# Editing a minibinder against CopZ

The target was the copper resistance protein CopZ from Betaproteobacteria.

Target sequence: MKKIALLLAASCVSFAAFAHEYKAGEIRVVHPFSVPTLPGKDVGTVYIGLENKGAQADQLIAATSDRAARVEIHTMSMEGDVMKMRQVPELEVKGGETIKMKPGMGYHLMIFGVKQPLKVGDKFPLKLQFKKSGAVEVSVMVQEREAGAKAAEGHFH

Starting binder: DRRRAARLSRAYRRMQELMQEAIRLLRRLAPRRKMSAEEFRFLAMEVMMYFYSMLAQQGGGGGEPITEFEVRFAQ

This is the structural model for those sequences.
Amino acid sequence: MKKIALLLAASCVSFAAFAHEYKAGEIRVVHPFSVPTLPGKDVGTVYIGLENKGAQADQLIAATSDRAARVEIHTMSMEGDVMKMRQVPELEVKGGETIKMKPGMGYHLMIFGVKQPLKVGDKFPLKLQFKKSGAVEVSVMVQEREAGAKAAEGHFH
Amino acid sequence: DRRRAARLSRAYRRMQELMQEAIRLLRRLAPRRKMSAEEFRFLAMEVMMYFYSMLAQQGGGGGEPITEFEVRFAQ
């Protein structure tokens, strides 16, 4: 018996990208969105919801996209009057945990070398790599900042 | 490497000066535009992101990327 079923399952996961919700094993990826790039700039941000339905922790360890040259995982924090941004090698999602990325605070993905300006209504692929749950390709929707954040909140109970 | 550290230090200082000027402008504009705190934080993040990408380009040819970056909003 061949491993054809595994290849078909991977294809089905890519096709399911229309639903705004995506699965990688026990991880549910919710409402991936980005915002328009500033004129003349080739950097942007992507925000995703991560819900770990399993009992064991998992980690987002990499992300890539055909729309950009590089994707990095970042945190943003405020300590008094100091805003601090830090690249992290991974983002842990504990068993049962939900992480909501929001514009202007906390975790986000930075995308560099964006090949075409991002405009409201654009969609582009993003491949997320989880340490335990494997890879999942999601479709990122470019939305106005407030509209995207509000829609993402609506996906969480 | 010593030369990479010196280059990053100069670039970091220049970046902080430029970001400080950009943030002063944002602070002046925020009340006139009735900018929310959330909108201000997002724009400040975009300024930081822009300067971070410039610094990464300066050090990316042979060194490790900058993994941590900060800007002070108050003087």

All structures and outcomes here are a model's predictions, plausible but untested by experiment.

## The second helix and the paired strand

The first design made two edits to the binder, M49→L in its second helix and E70→Q in its strand. M49 had touched the target's T45 and M110, and E70 the target's V82 and K84. Predicted affinity was about the same, so neither edit was kept. Both new residues retained those partners, L49 also reached the target's M85, and the binder's R72 gained a salt bridge to the target's D81.

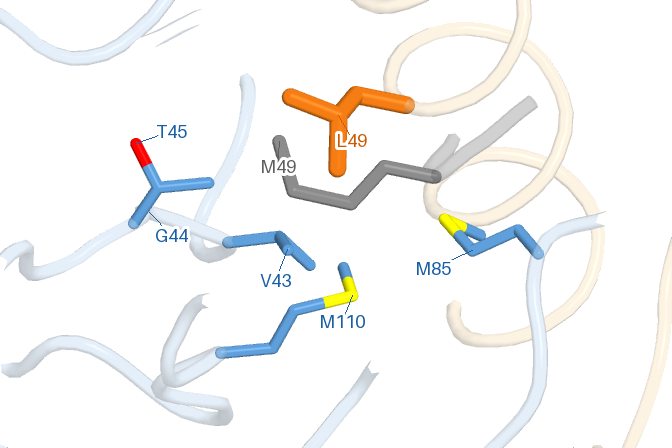
M49→L near the target's T45, M85 and M110, with the old side chain in gray, the new one in orange and target residues in blue. Only one of the repeated predictions is pictured each time, with dashes for its possible hydrogen bonds; the text follows the consensus of the predictions, so the two can differ.

E70→D alone shortened the acidic side chain lying against the target's V82 and K84. The score hardly moved, and the starting binder remained the best design so far. D70 still touched V82 but traded K84 for a salt bridge with the target's R86, apparently an even exchange.

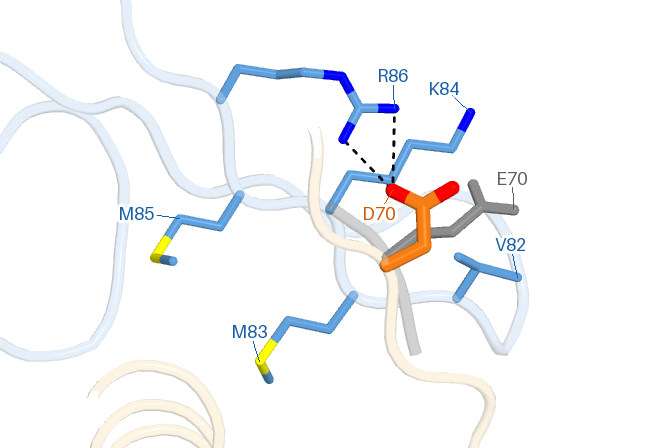
E70→D beside the target's V82, K84 and R86.

F42→E replaced an aromatic ring on the second helix that had rested against the target's V35, P103 and R145. Predicted affinity was higher, and the edit was carried forward. Of those partners E42 kept only P103, while the binder's M48 and M49 picked up the target's K84 and M85, respectively. Removing the bulky ring may have let the helix settle more comfortably.

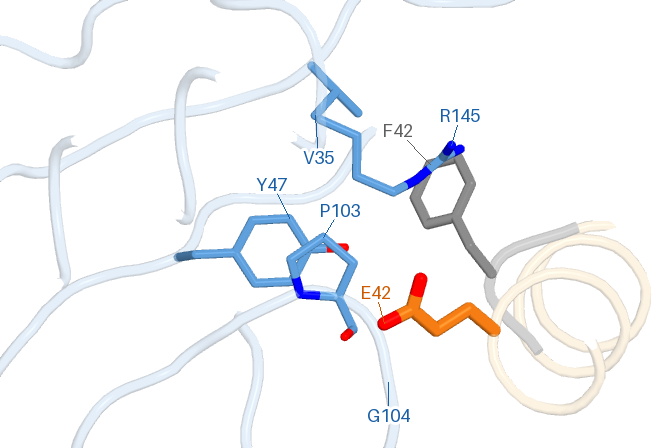
F42→E near the target's V35, P103 and R145.

The next design combined E38→D, Y50→F and Q57→E. The binder's E38 had no steady partner, Y50 lay against the target's K41, and Q57 hydrogen-bonded to the target's D42. This design was inferior by the score and was dropped. F50 stayed against K41, and E57 formed a salt bridge with that lysine but also sat close to the negative D42. Repulsion between the acids is a plausible cause, although the edits were not tested separately.

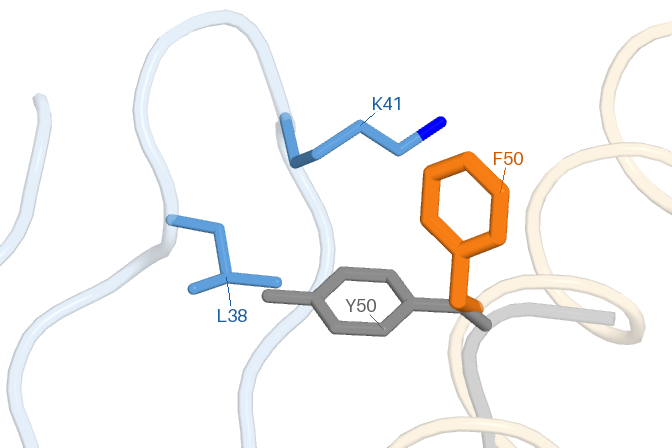
Y50→F beside the target's L38 and K41.

M45→S and F73→L made two binder side chains smaller. M45 had contacted the target's M76, M83, G104 and M105, while F73, just past the strand, touched the target's M78 and M83 and bonded to its D81 backbone. With higher predicted affinity, this became the best design so far. S45 lost only M105, L73 kept its partners, and the binder's R41 and A44 both reached M83. Less bulk probably allowed a closer fit around the target's methionines, though neither edit can take the credit alone.

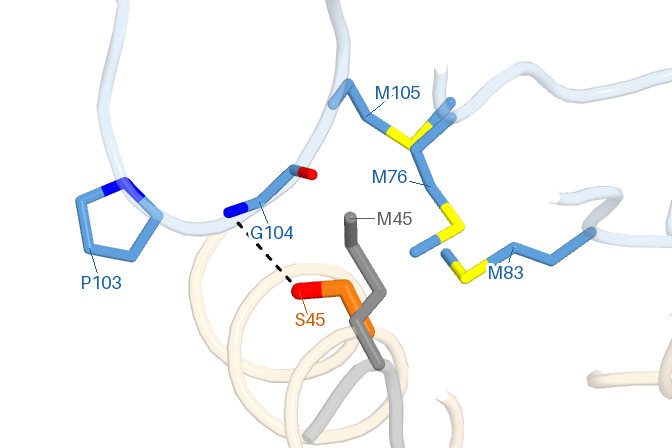
M45→S among the target's M76, M83, G104 and M105.

## The first helix and the far end of the second

A11→L enlarged a residue in the binder's first helix that had no lasting contact with CopZ. Predicted affinity was essentially unchanged, and the edit was left behind. Leucine found no partner either, as might be expected away from the interface.

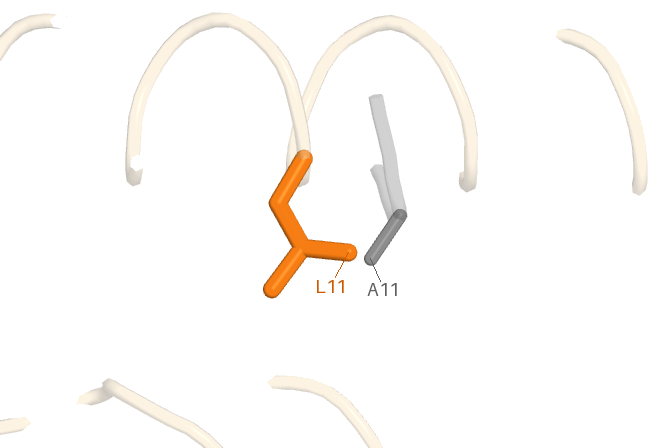
A11→L, with no target residue near enough to draw.

A56→W and Q57→N came as a pair. A56 had touched the target's F112, and Q57 had hydrogen-bonded to the target's K41 and the backbone of its G40. By the score this was level with the best design so far, which stayed in place. W56 spread across the target's V43, R70, F112 and G113 and hydrogen-bonded to its D42, but the shorter N57 only grazed K41 and D42. A gain at one position may have cancelled a loss at the other.

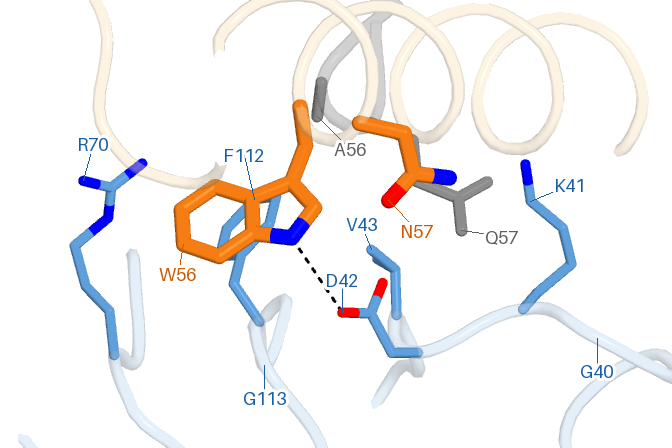
A56→W and Q57→N near the target's K41, D42, V43 and F112.

S53→N put a larger polar group where the binder's serine had met the target's V43. It made little difference to predicted affinity and was not kept. N53 still met V43. Elsewhere the binder's M49 gained the target's M85, while some contact with the target's M83 and a hydrogen bond to its E72 disappeared. Position 53 seemed to accept either small polar residue.

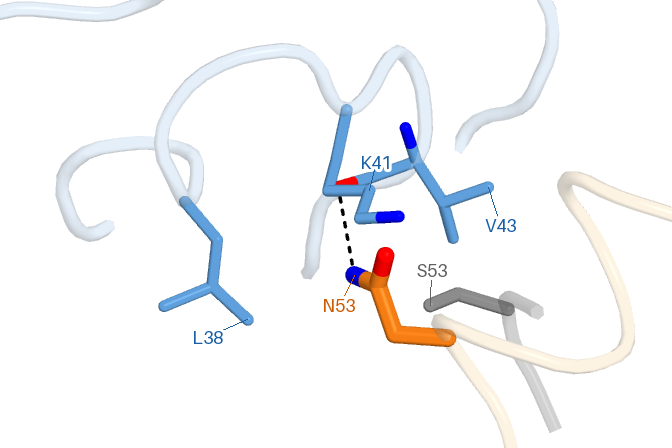
S53→N beside the target's L38, K41 and V43.

Another design carried Y52→D and G60→Q. Y52 had hydrogen-bonded to the target's E72 and nestled among its H74, M85, M110 and F112, whereas G60 had no regular partner. Predicted affinity was far lower, and both edits were discarded. D52 hydrogen-bonded to H74 and touched M85 but lost the rest, while Q60 reached the target's R70. The likeliest cause was putting a short, charged group in a largely hydrophobic site that a ring had filled, though Q60 may have contributed.

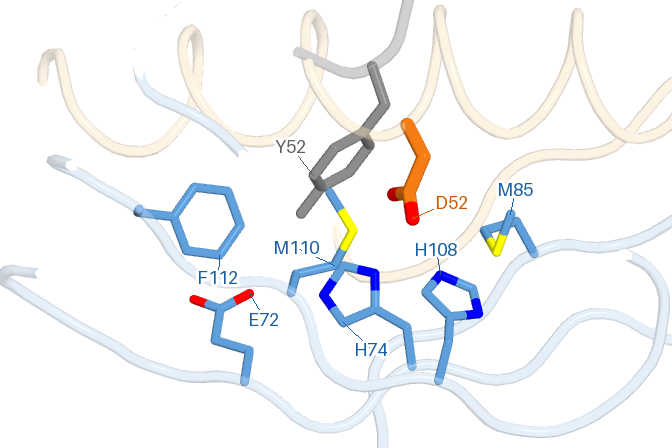
Y52→D among the target's E72, H74, M85, M110 and F112.

## The strand and the helix face beside it

E42→L, F69→I and E70→D were made together. In the best design so far, E42 touched the target's G104 and formed a salt bridge with its R145. F69 paired with the backbone of the target's M85, and E70 touched the target's V82 and bridged to its K84. The combination was superior by the score, and all three edits were carried forward.

L42 rested on the target's P103. I69 kept the backbone pairing, leaned against M85 and added a backbone hydrogen bond to the target's R86, which also became D70's salt-bridge partner. Isoleucine branches close to the backbone and generally suits strands, which may have helped. E70→D had been neutral in the starting binder, hinting that the other edits mattered more.

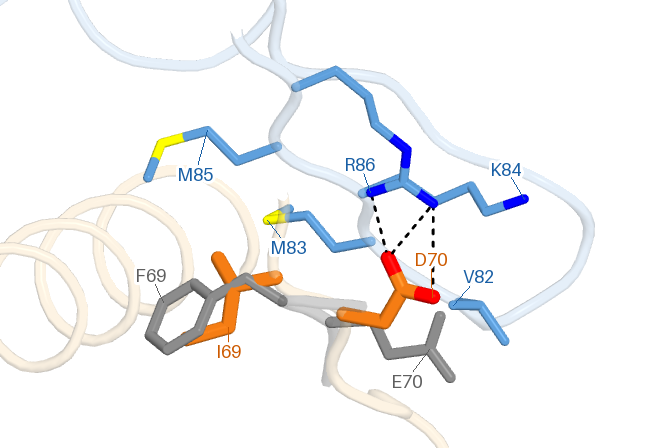
E70→D and F69→I along the target's strand from V82 to R86.

T67→Y and D70→V changed the same stretch of the binder. T67 had touched the target's Q87 and paired with its backbone, and D70 had met the target's V82 and R86. The design was far inferior by the score and was set aside. The model could not place it reliably on CopZ, so its contacts could not be read. Crowding near Q87 or loss of the salt bridge could have been responsible.

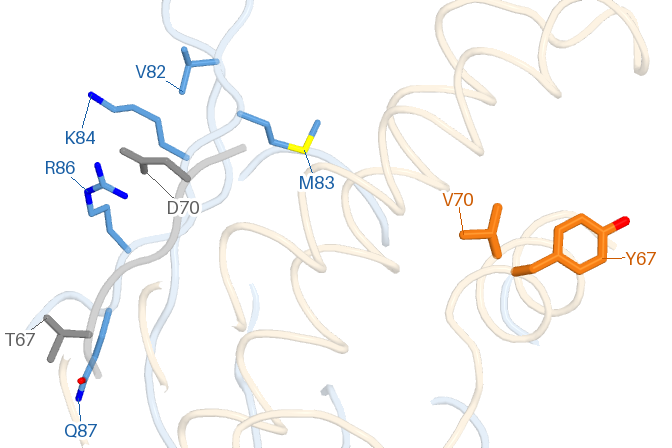
D70→V and T67→Y, overlaid on the earlier design's pose, near the target's V82, R86 and Q87.

Y50→E and Y52→W replaced two tyrosines on the second helix. Y50 had lain against the target's L38 and K41, and Y52 had occupied the site formed by the target's E72, H74, M85, M110 and F112. Predicted affinity held roughly steady, so the tyrosines stayed. E50 made a salt bridge with K41, while W52 lost E72 and M110 but added the target's R86 and Q87. Another large ring could apparently stand in at position 52, even without the hydrogen bond.

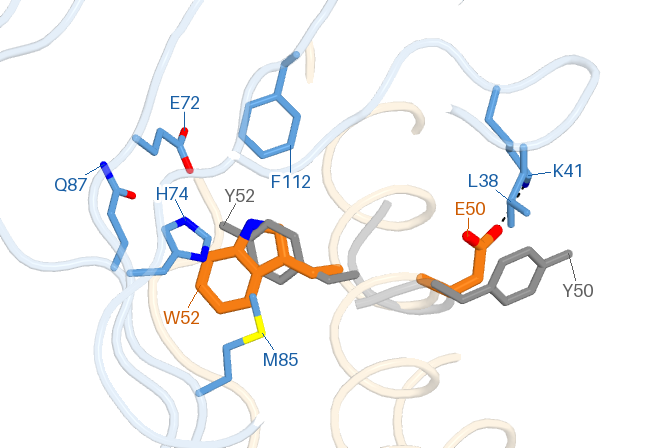
Y52→W and Y50→E near the target's K41, H74, M85 and F112.

## Around the target's methionines and R86

M48→A was paired with I69→F, a return to the starting residue there. M48 had contacted the target's M76, M83 and K84, and I69 the target's M85 and R86. Predicted affinity came out far lower, and the pair was rejected. A48 scarcely reached the target, F69 lacked the hydrogen bond to R86, and the binder's Y52 lost its bond to the target's E72. A gap under the helix and a less suitable strand residue could each have played a part.

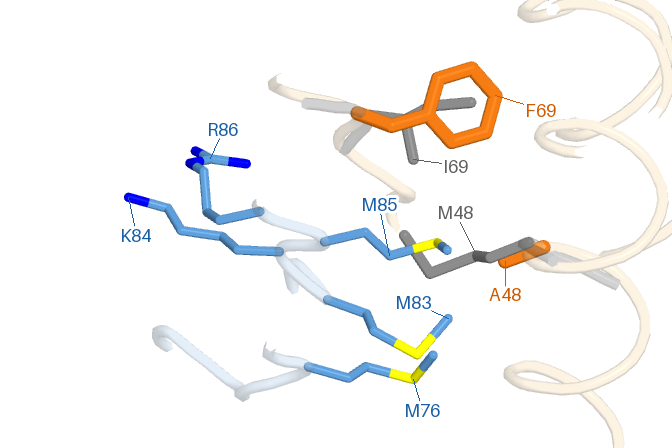
I69→F and M48→A beside the target's M76, M83, M85 and R86.

A44→L enlarged a binder alanine that sat against the target's M83. This single edit gave lower predicted affinity and was not retained. L44 still touched M83, but the binder's L73 lost contact with that methionine, and its I69 no longer leaned on the target's M85. The extra bulk probably disturbed the fit of its neighbors.

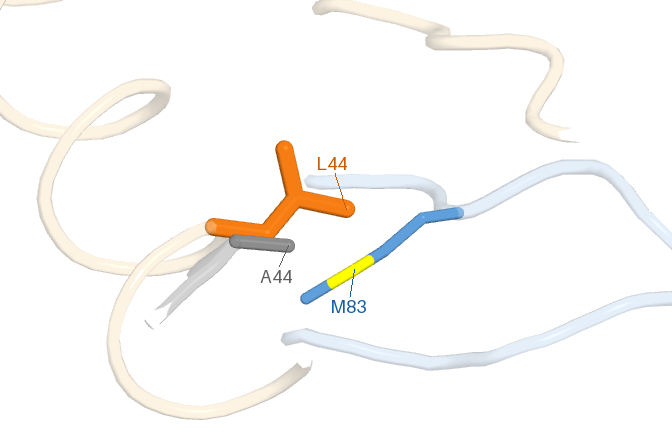
A44→L next to the target's M83.

M48→A appeared again, now with A74→G. M48 had the same target partners, M76, M83 and K84, and A74 touched the target's D81. The result was about even by the score, leaving the best design so far unchanged. A48 only brushed M76 and M83, while G74 made a backbone hydrogen bond to D81. This suggests that the earlier large drop with alanine depended on I69→F, or that glycine compensated here.

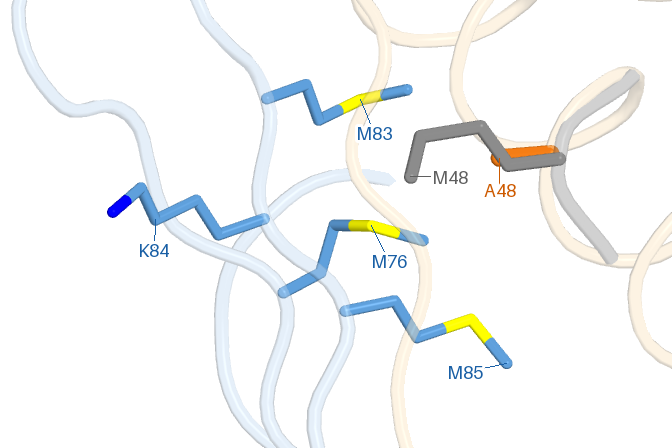
M48→A facing the target's M76, M83, K84 and M85.

L42→I swapped the binder leucine resting on the target's P103 for its isomer. Predicted affinity was similar, and leucine stayed. I42 touched P103 and also the target's R145. The exact branching seemed to matter little at this position.

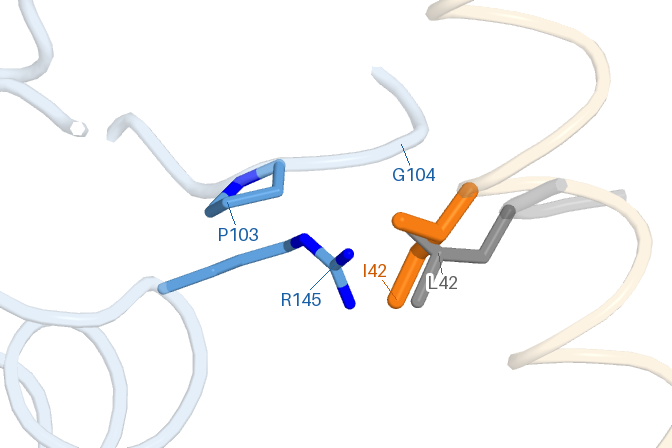
L42→I near the target's P103, G104 and R145.

R41→F and Y52→N followed. R41 had touched the target's M83, while Y52 bonded to the target's E72 and lay among its H74, M85, M110 and F112. By the score the design was far inferior, and it was abandoned. No dependable bound arrangement emerged, leaving no contacts to interpret. Losing the ring at position 52 would fit the earlier aspartate result, but R41→F cannot be excluded as a cause.

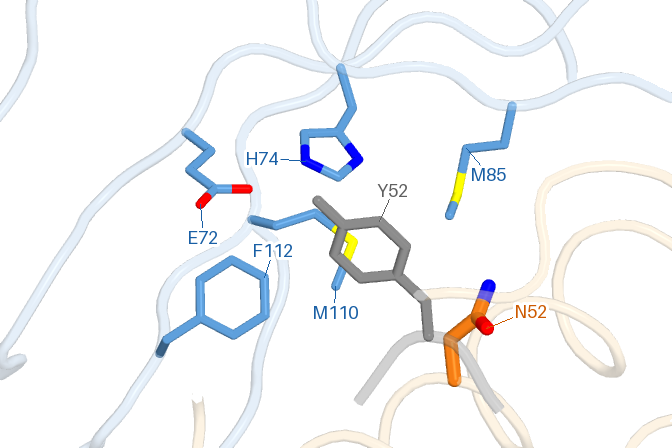
Y52→N among the target's E72, H74, M85, M110 and F112.

M48→V came with A74→G, again changing the binder residues that touched the target's M76, M83 and K84 and its D81, respectively. Predicted affinity was higher, making this the best design so far. V48 fitted against the target's M76, M83 and M85, and the backbone of G74 hydrogen-bonded to D81. Only position 48 distinguished this from the design with M48→A and A74→G, so valine accounted for the advantage over alanine. It probably filled space among the methionines that alanine left empty.

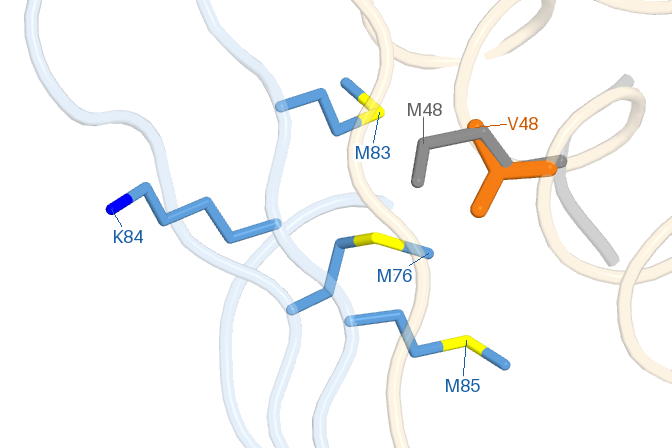
M48→V facing the target's M76, M83, K84 and M85.

Y50→L and E68→Y altered the helix and the strand. Y50 had contacted the target's L38 and K41, and E68 had formed a salt bridge with the target's R86. There was no clear change in predicted affinity, and neither edit was adopted. L50 made only glancing contact, Y68 lay against R86 without the charge pairing, and the binder's I69 lost its hydrogen bond to R86. The contacts do not explain why these losses cost so little.

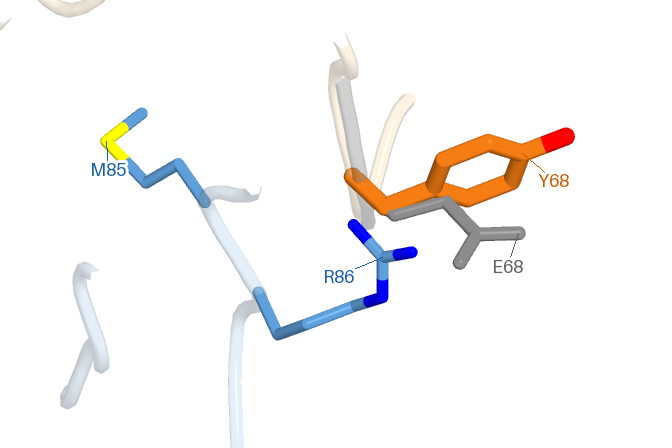
E68→Y beside the target's M85 and R86.

## The whole interface

The best design overall carried F42→L, M45→S, M48→V, F69→I, E70→D, F73→L and A74→G. It was far superior to the starting binder by the score, and its interface was predicted with confidence.

Final binder: DRRRAARLSRAYRRMQELMQEAIRLLRRLAPRRKMSAEEFRLLASEVVMYFYSMLAQQGGGGGEPITEIDVRLGQ

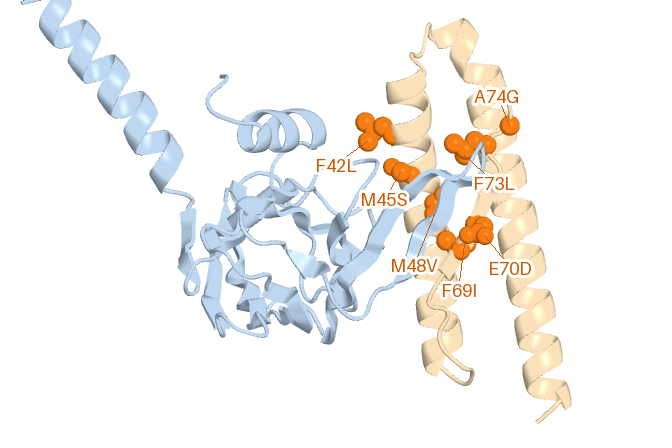
The final complex, with the target in pale blue, the binder in pale orange and side chains that differ from the start as orange spheres.

The predictions favor a binder that pairs a strand with CopZ and lays a helix alongside it. Binder positions 67, 69, 71 and 73 made backbone hydrogen bonds with the target's Q87, M85, M83 and D81. Isoleucine at 69 and aspartate at 70 belonged to a favorable combination, although extra salt bridges did not reliably raise predicted affinity.

On the helix, the predictions favor a large aromatic residue at binder position 52, against the target's H74, M85 and F112. Around the target's methionines they favor compact binder side chains: alanine at 44, valine at 48, and serine at 45 together with leucine at 73. Binder position 42 did better without phenylalanine and accepted glutamate, leucine or isoleucine, while positions 50 and 53 appeared tolerant.

The clearest thing to avoid is added bulk at binder position 44. Designs with several edits also argue, less directly, against a small polar residue at 52, an acid at 57 beside the target's D42, and tyrosine at 67 combined with valine at 70.